Q: What surface of the target does this binder cover?

A: The target is a YhcN/YlaJ family sporulation lipoprotein from Paenibacillus larvae. The binder, a nanobody, lies across a largely hydrophobic patch of strands, a helix and adjoining loops. All structures and binding changes here are computed predictions, not observations.

Q: Here are the sequences, numbered sequentially rather than by an antibody scheme.

Target: MNNAQIATRLEQIAKSNPNVQKARCVVFGRTAIVGIDIKEDMKRSQVGSVKFSVAEALKKDPYGANSVVTADADVNKRISNILEETRKGRPITGFTTELSDIVGRIMPQLPRDTQIAPNTNMNSTPQDPASPGSAAQ

Starting nanobody: QVQLQESGGGLVQAGGSLRLSCAASGSTSSISSMGWYRQAPGKQRELVAVIFAEITFYADSVKGRFTISRDNAKNTVYLQMDSLRPEDTAVYYCNAKNLNADDTQYWGQGTQVTVSS

The predicted pose of the binder on its target:
């Protein structure tokens, strides 16, 4: 299956969710970024639920297991611009800087210092203060 | 369950280089991104670099000096650190994420990097 066929397949999976109005997918290497437009009357907490549901649906597909889903409107416009340029014949390799910036925007930028345990004060003596590296097991 | 094991930390003189490695083991088929975070004393943990498929991202403070790479067959990510500065001194943590799932991510135990003047 080529990249255009993969992109169409993943877009169809995303659009099968009734709360997704539009989807577009850029494929690069063995993974993809899937941008979704969600109904405008939804609250932010509902957007996260829809994004998660789409990600779960994509996970079931062999080509969707390594995709990432975004509902960010700015990112979606940037994905659409890349796709428009590739339709005009520009290779995807000409967009590596833009794709890097997109990845940086949709990945968590700052870690939470409480990923393992509740607040640790400077006076905490019975706890092991050197356990920062566990994401909630 | 995924376990991450960092190696390659140590003491290095300013201007020097180190290469960090992080090997993932366990149920690694679901990992879609790997990266490095660091935490200096008295500071919050911060993103250093992430690799997602063929795309990399770097914090501004390390662009041009650090390079992340990934060996998918070995489930190992590397951080080549060149032109090291004293402000790069931190504990460096490997991170792995399943980007298709509900916030599943994994952390290594950390490896100390100390850059002396």
């Amino acid at each position: 299956m080529n990249n255009a066929q993969i992109a169409t397949r993943l877009e169809q999976i995303a659009k099968s969710n009734p709360n997704v109005q539009k989807a577009r997918c850029v494929v690069f290497g063995r993974t993809a970024i899937v941008g979704i437009d969600i109904k405008e009357d939804m609250k932010r907490s509902q957007v996260g639920s829809v994004k998660f549901s789409v990600a779960e649906a994509l996970k079931k597909d062999p080509y969707g297991a390594n995709s990432v889903v975004t509902a960010d409107a700015d990112v979606n416009k940037r994905i659409s611009n890349i796709l428009e340029e590739t339709r005009k014949g520009r290779p995807i390799t000409g967009f590596t800087t833009e794709l890097s910036d997109i990845v940086g925007r949709i990945m968590p930028q700052l870690p939470r210092d409480t990923q393992i345990a509740p607040n640790t004060n400077m006076n905490s003596t019975p706890q092991d203060p050197a356990s920062p590296g566990s994401a909630a097991q | 369950q995924v376990q991450l094991q960092e190696s390659g930390g140590g003491l290095v003189q300013a201007g020097g280089s180190l290469r960090l490695s992080c090997a993932a083991s366990g149920s690694t088929s679901s990992i879609s991104s790997m990266g490095w975070y660091r935490q200096a004393p008295g500071k919050q943990r911060e993103l250093v670099a992430v690799i997602f498929a063929e795309i990399t991202f770097y914090a501004d403070s390390v662009k041009g000096r650090f390079t992340i790479s990934r060996d998918n067959a070995k489930n190992t990510v590397y951080l080549q650190m060149d032109s090291l500065r004293p402000e790069d001194t931190a504990v460096y943590y490997c991170n792995a994420k399943n980007l298709n799932a509900d916030d599943t991510q994994y952390w290594g135990q950390g490896t100390q990097v100390t850059v002396s003047s």

What does Ser30→Gly do in the binder's CDR1?

A: It ranks about the same, so the starting design remains the reference, the best so far. Neither residue holds a steady target contact. The pose shifts, with binder Ser33 reaching target Met107 and binder Glu54 leaving target Gly29.

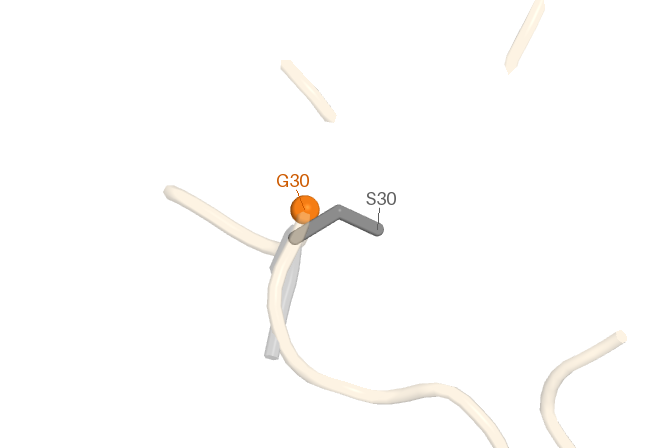
Ser30→Gly, with the old binder laid onto the new pose and no target residue near enough to draw; close-ups show old side chains gray, new ones orange and target residues blue. These views use one predicted model apiece and draw its polar contacts as dashes; a bond that most other predictions lack is treated as absent in the text.

Q: And Lys97→Arg in CDR3?

A: This variant ranks worse. Lysine rests against target Pro108, whereas arginine yields no reliable pose. Both are positive, so the broader guanidinium group may be a poor fit.

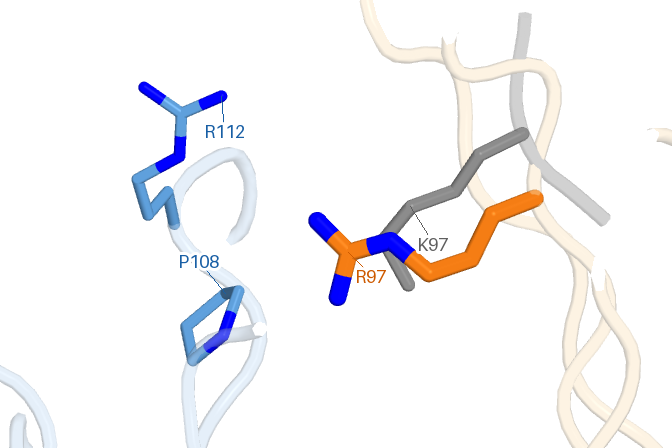
Lys97→Arg beside target Pro108 and Arg112.

Q: What about Ala53→Gly in CDR2?

A: It is predicted to improve binding and becomes the reference. Alanine sits against target Thr31, which glycine only grazes. Less contact does not explain a gain, though removing the methyl may let the loop settle more comfortably.

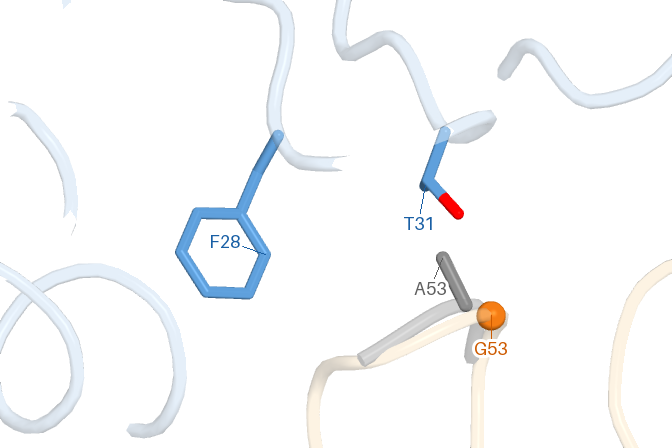
Ala53→Gly beside target Phe28 and Thr31.

Q: How does Ile55→Thr fare in that loop?

A: It ranks far worse. Isoleucine nestles among target Phe28, Leu99 and Val103; with threonine, the binder cannot be placed with confidence. A smaller, polar side chain probably serves this oily cluster poorly.

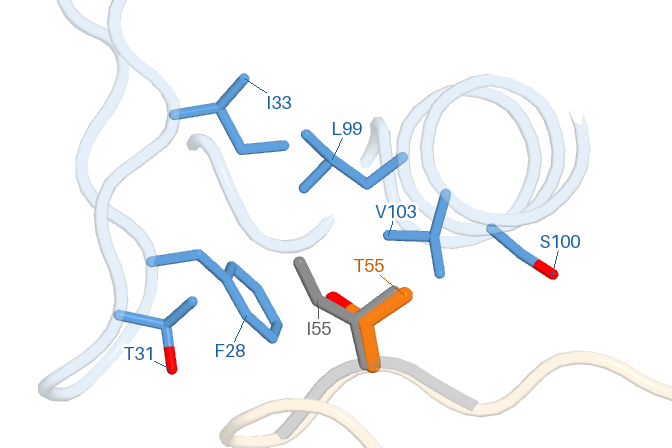
Ile55→Thr, laid onto the earlier pose, with target Phe28, Leu99 and Val103.

Q: And Glu54→Ile next door?

A: That is expected to hurt binding severely. Glutamate lies against target Phe28 and Gly29 and hydrogen-bonds to Thr31 and the Arg30 backbone. Isoleucine's side chain cannot make such bonds, which may be why no dependable pose emerges.

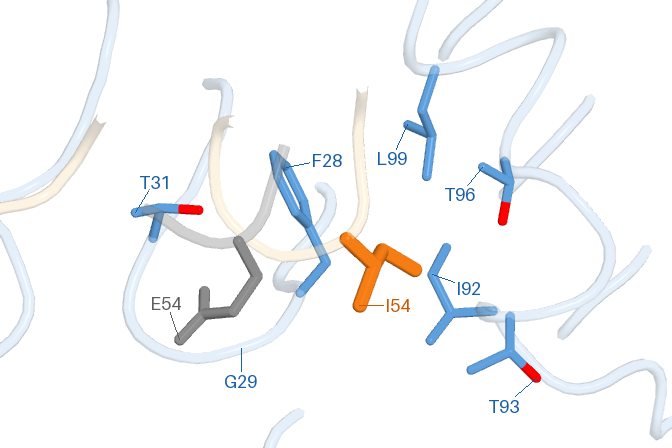
Ile replacing Glu54, near target Phe28, Gly29 and Thr31.

Q: What does Phe57→Tyr do in CDR2?

A: It ranks better and is carried forward. Both rings lie on target Gly104, where the absent side chain leaves room for a flat aromatic group. The contacts do not reveal what the hydroxyl adds.

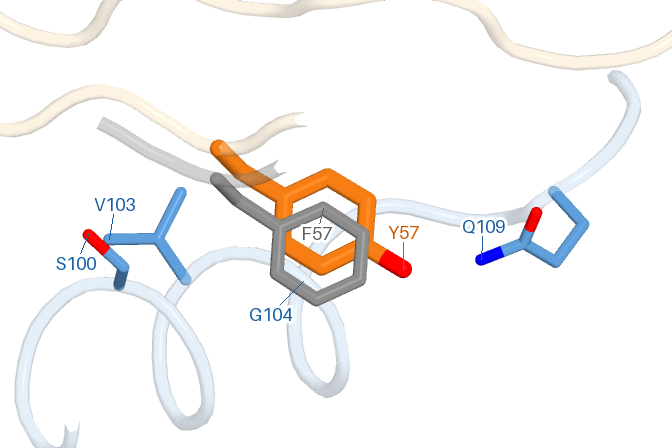
Phe57→Tyr near target Val103 and Gly104.

Q: How about Glu54→Gln?

A: The substitution is predicted to impair binding. Glutamine only brushes the target stretch from Phe28 to Thr31, without glutamate's hydrogen bonds, and the pose shifts, separating binder Leu47 from target Gln109. Since the two side chains are similar in shape, the carboxylate itself seems to matter.

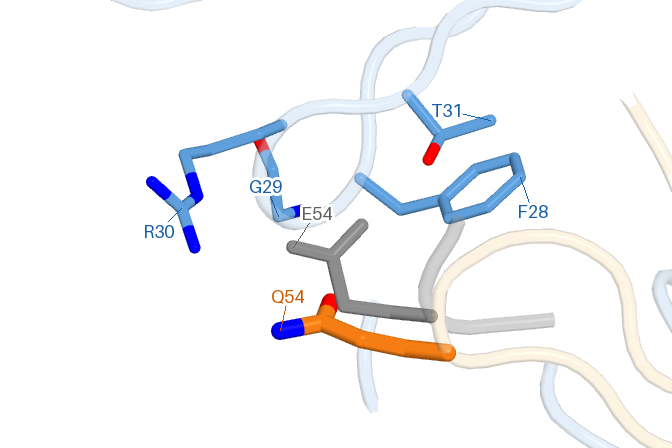
Glu54→Gln beside target Phe28, Gly29, Arg30 and Thr31.

Q: And Asp103→Lys in CDR3?

A: The ranking barely moves, and aspartate stays. The pose shifts, but neither side chain engages the target consistently, which plausibly explains why reversing the charge matters so little.

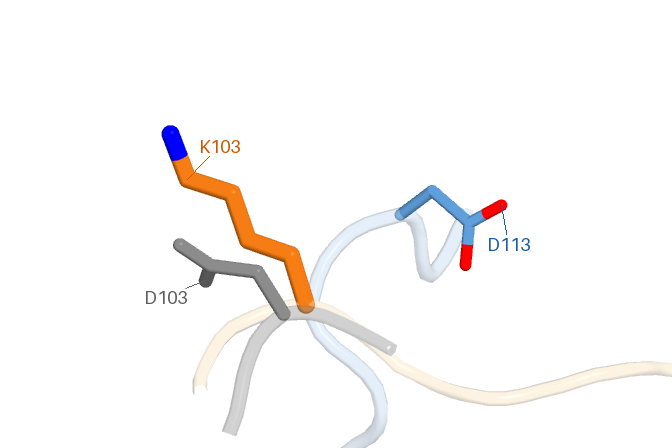
Asp103→Lys near target Asp113.

Q: What happens with Ser32→Asn in CDR1?

A: It ranks far better, giving a new reference. Serine has no steady contact, while asparagine lightly touches target Asn66 and Ser67. As the pose shifts, binder Phe52 reaches target Asn66, and binder Glu54 adds a backbone hydrogen bond to target Thr31. Binder Tyr37 loses its hydrogen bond to the target's Pro108 backbone, and binder Leu47 leaves target Gln109. The gain may owe more to this reseating than to asparagine's own faint contacts.

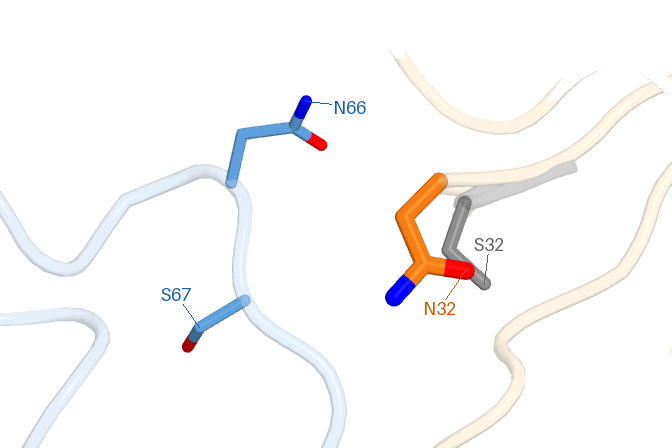
Ser32→Asn beside target Asn66 and Ser67.

Q: What about Glu54→Gly + Asn100→Phe + Gln105→Ala?

A: Together they rank far worse, with no trustworthy pose. The variant removes the Glu54 side chain and that of CDR3's Asn100, which contacts target Ala55 and Val68 and hydrogen-bonds to the backbone of Ser67 and Val69. Binder Gln105 has no steady contact to lose. Losing two polar anchors is a likely cause, but no single substitution can be blamed.

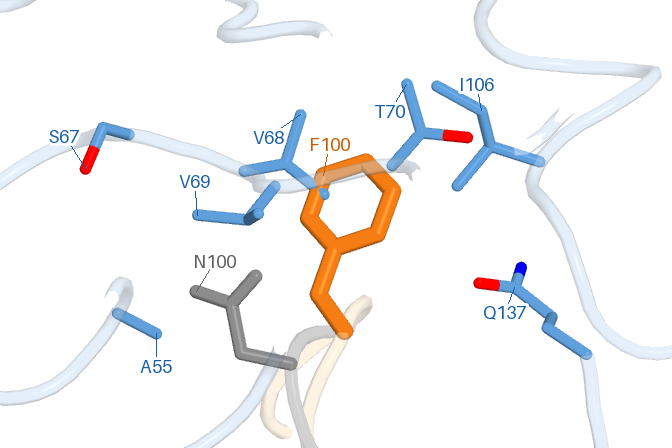
Asn100→Phe, laid onto the earlier pose, with target Ala55, Ser67, Val68 and Val69.

Q: And Phe52→Leu + Tyr57→Phe + Ala101→Val?

A: This combination is expected to help and becomes the reference. At binder position 52 in CDR2, phenylalanine touches target Thr31, Asn66, Ser67 and Val68, whereas leucine meets the hydrophobic pair Val68 and Val103. Ring 57 stays on target Gly104. In CDR3, valine presses on the target's own Phe52, which alanine only skims.

The pose shifts too: binder Leu99 reaches target Ile106, and binder Asp102 forms a salt bridge with target Lys51. Binder Glu54 loses its backbone bond to target Thr31, and binder Asn100 leaves target Val68. Better hydrophobic matching may explain the gain, but the credit cannot be divided.

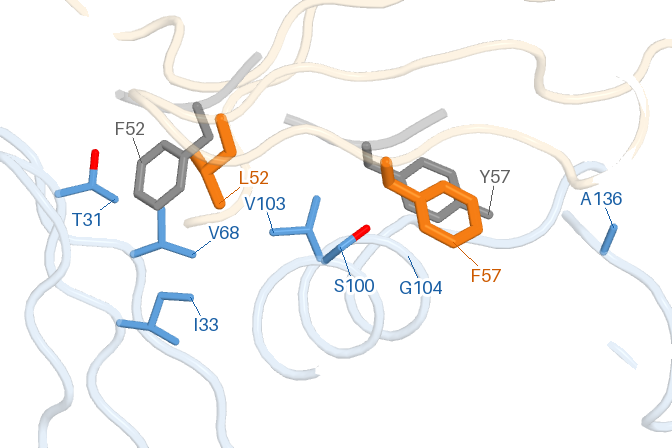
Phe52→Leu and Tyr57→Phe with target Thr31, Val68, Val103 and Gly104.

Q: What does Thr56→Asn do in CDR2?

A: It ranks level with the reference and is not kept. Either residue hydrogen-bonds to target Ser100 through its backbone, so the side chain probably matters little. A shift in pose brings binder Leu47 against target Met107.

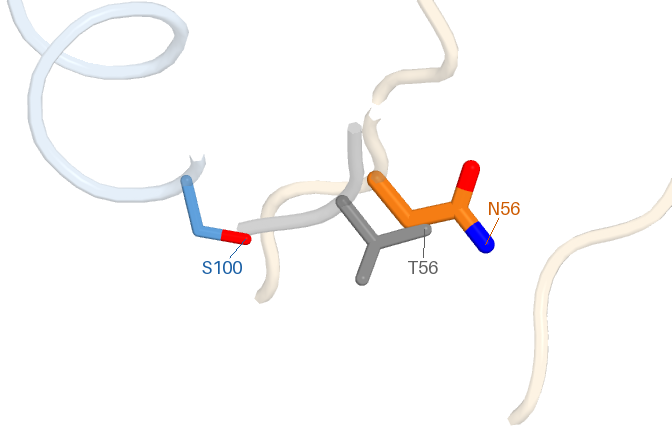
Thr56→Asn beside target Ser100.

Q: And Ile55→Leu?

A: Predicted binding is essentially unchanged, so isoleucine stays. Leucine meets the same target Phe28, Leu99 and Val103, and binder Leu47 again shifts onto target Met107. Set beside the threonine variant, this suggests that hydrophobic bulk counts more than exact branching.

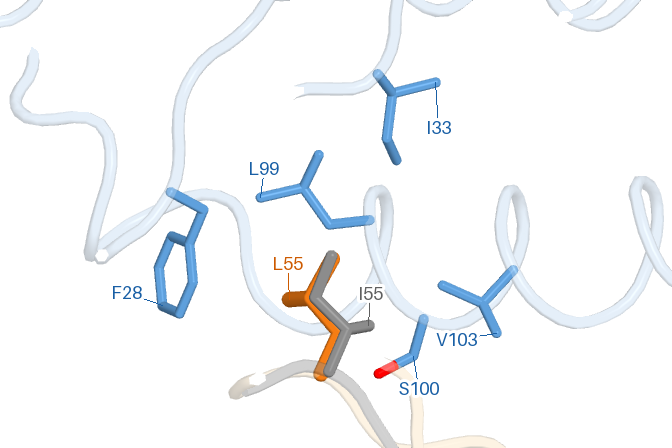
Ile55→Leu among target Phe28, Leu99 and Val103.

Q: How does Asp102→Glu fare in CDR3?

A: It ranks much the same and is not adopted. The pose shifts, and the longer glutamate gives up aspartate's salt bridge with target Lys51 without finding another steady partner. That pairing therefore seems dispensable.

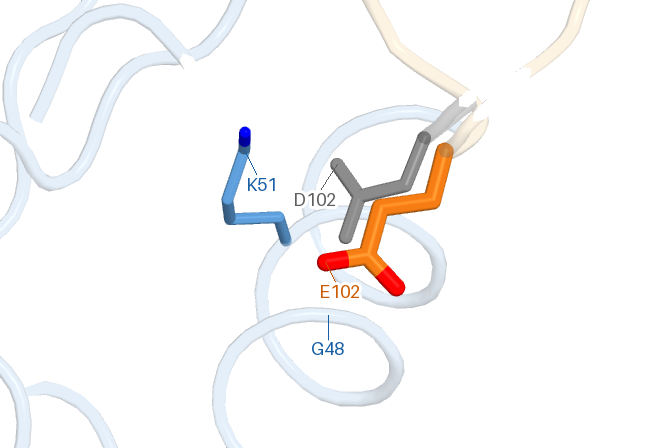
Asp102→Glu near target Gly48 and Lys51.

Q: And Val50→Ala in CDR2?

A: It is expected neither to help nor to hurt, and valine stays. Alanine still touches target Met107, although binder Leu99 slips off that methionine as the pose shifts. A smaller nonpolar side chain apparently suffices.

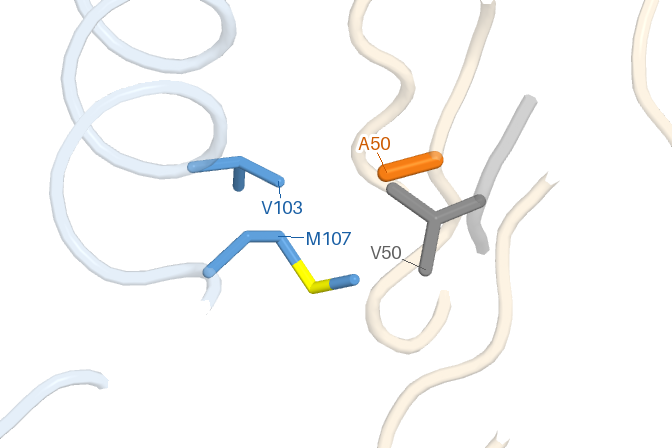
Val50→Ala near target Val103 and Met107.

Q: Which design is best overall?

A: The one carrying Ser32→Asn + Phe52→Leu + Ala53→Gly + Ala101→Val, with position 57 back at phenylalanine. It ranks far better than the start, with a confidently predicted interface.

Its sequence: QVQLQESGGGLVQAGGSLRLSCAASGSTSSINSMGWYRQAPGKQRELVAVILGEITFYADSVKGRFTISRDNAKNTVYLQMDSLRPEDTAVYYCNAKNLNVDDTQYWGQGTQVTVSS

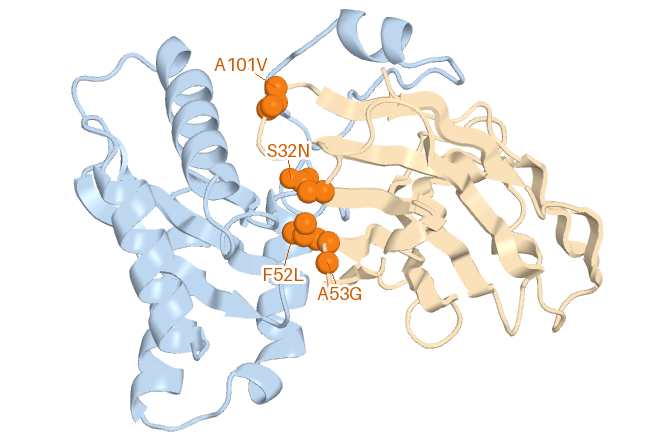
The final complex, with the target pale blue, the binder pale orange and side chains that differ from the start as orange spheres.

Q: So what does this target want from a binder?

A: The predictions favor a hydrophobic core: isoleucine or leucine at binder position 55 against target Phe28, Leu99 and Val103, and an aromatic ring at 57 over target Gly104. Binder Leu52 and Val101 extend that core, though they are supported only within a combination. Binder Leu99, covering target Val68, Ile106 and Met107, is never varied.

Around the core, they favor binder Glu54, which in the final model hydrogen-bonds to the target loop and forms a salt bridge with its Arg30. They also favor Asn32, Gly53 and Lys97 in the binder, and probably Asn100 for its bonds to the target strand. Binder positions 30, 50, 56, 102 and 103 tolerate the substitutions tried. The models argue against giving up the carboxylate at 54, placing a small polar residue at 55, or using arginine at 97.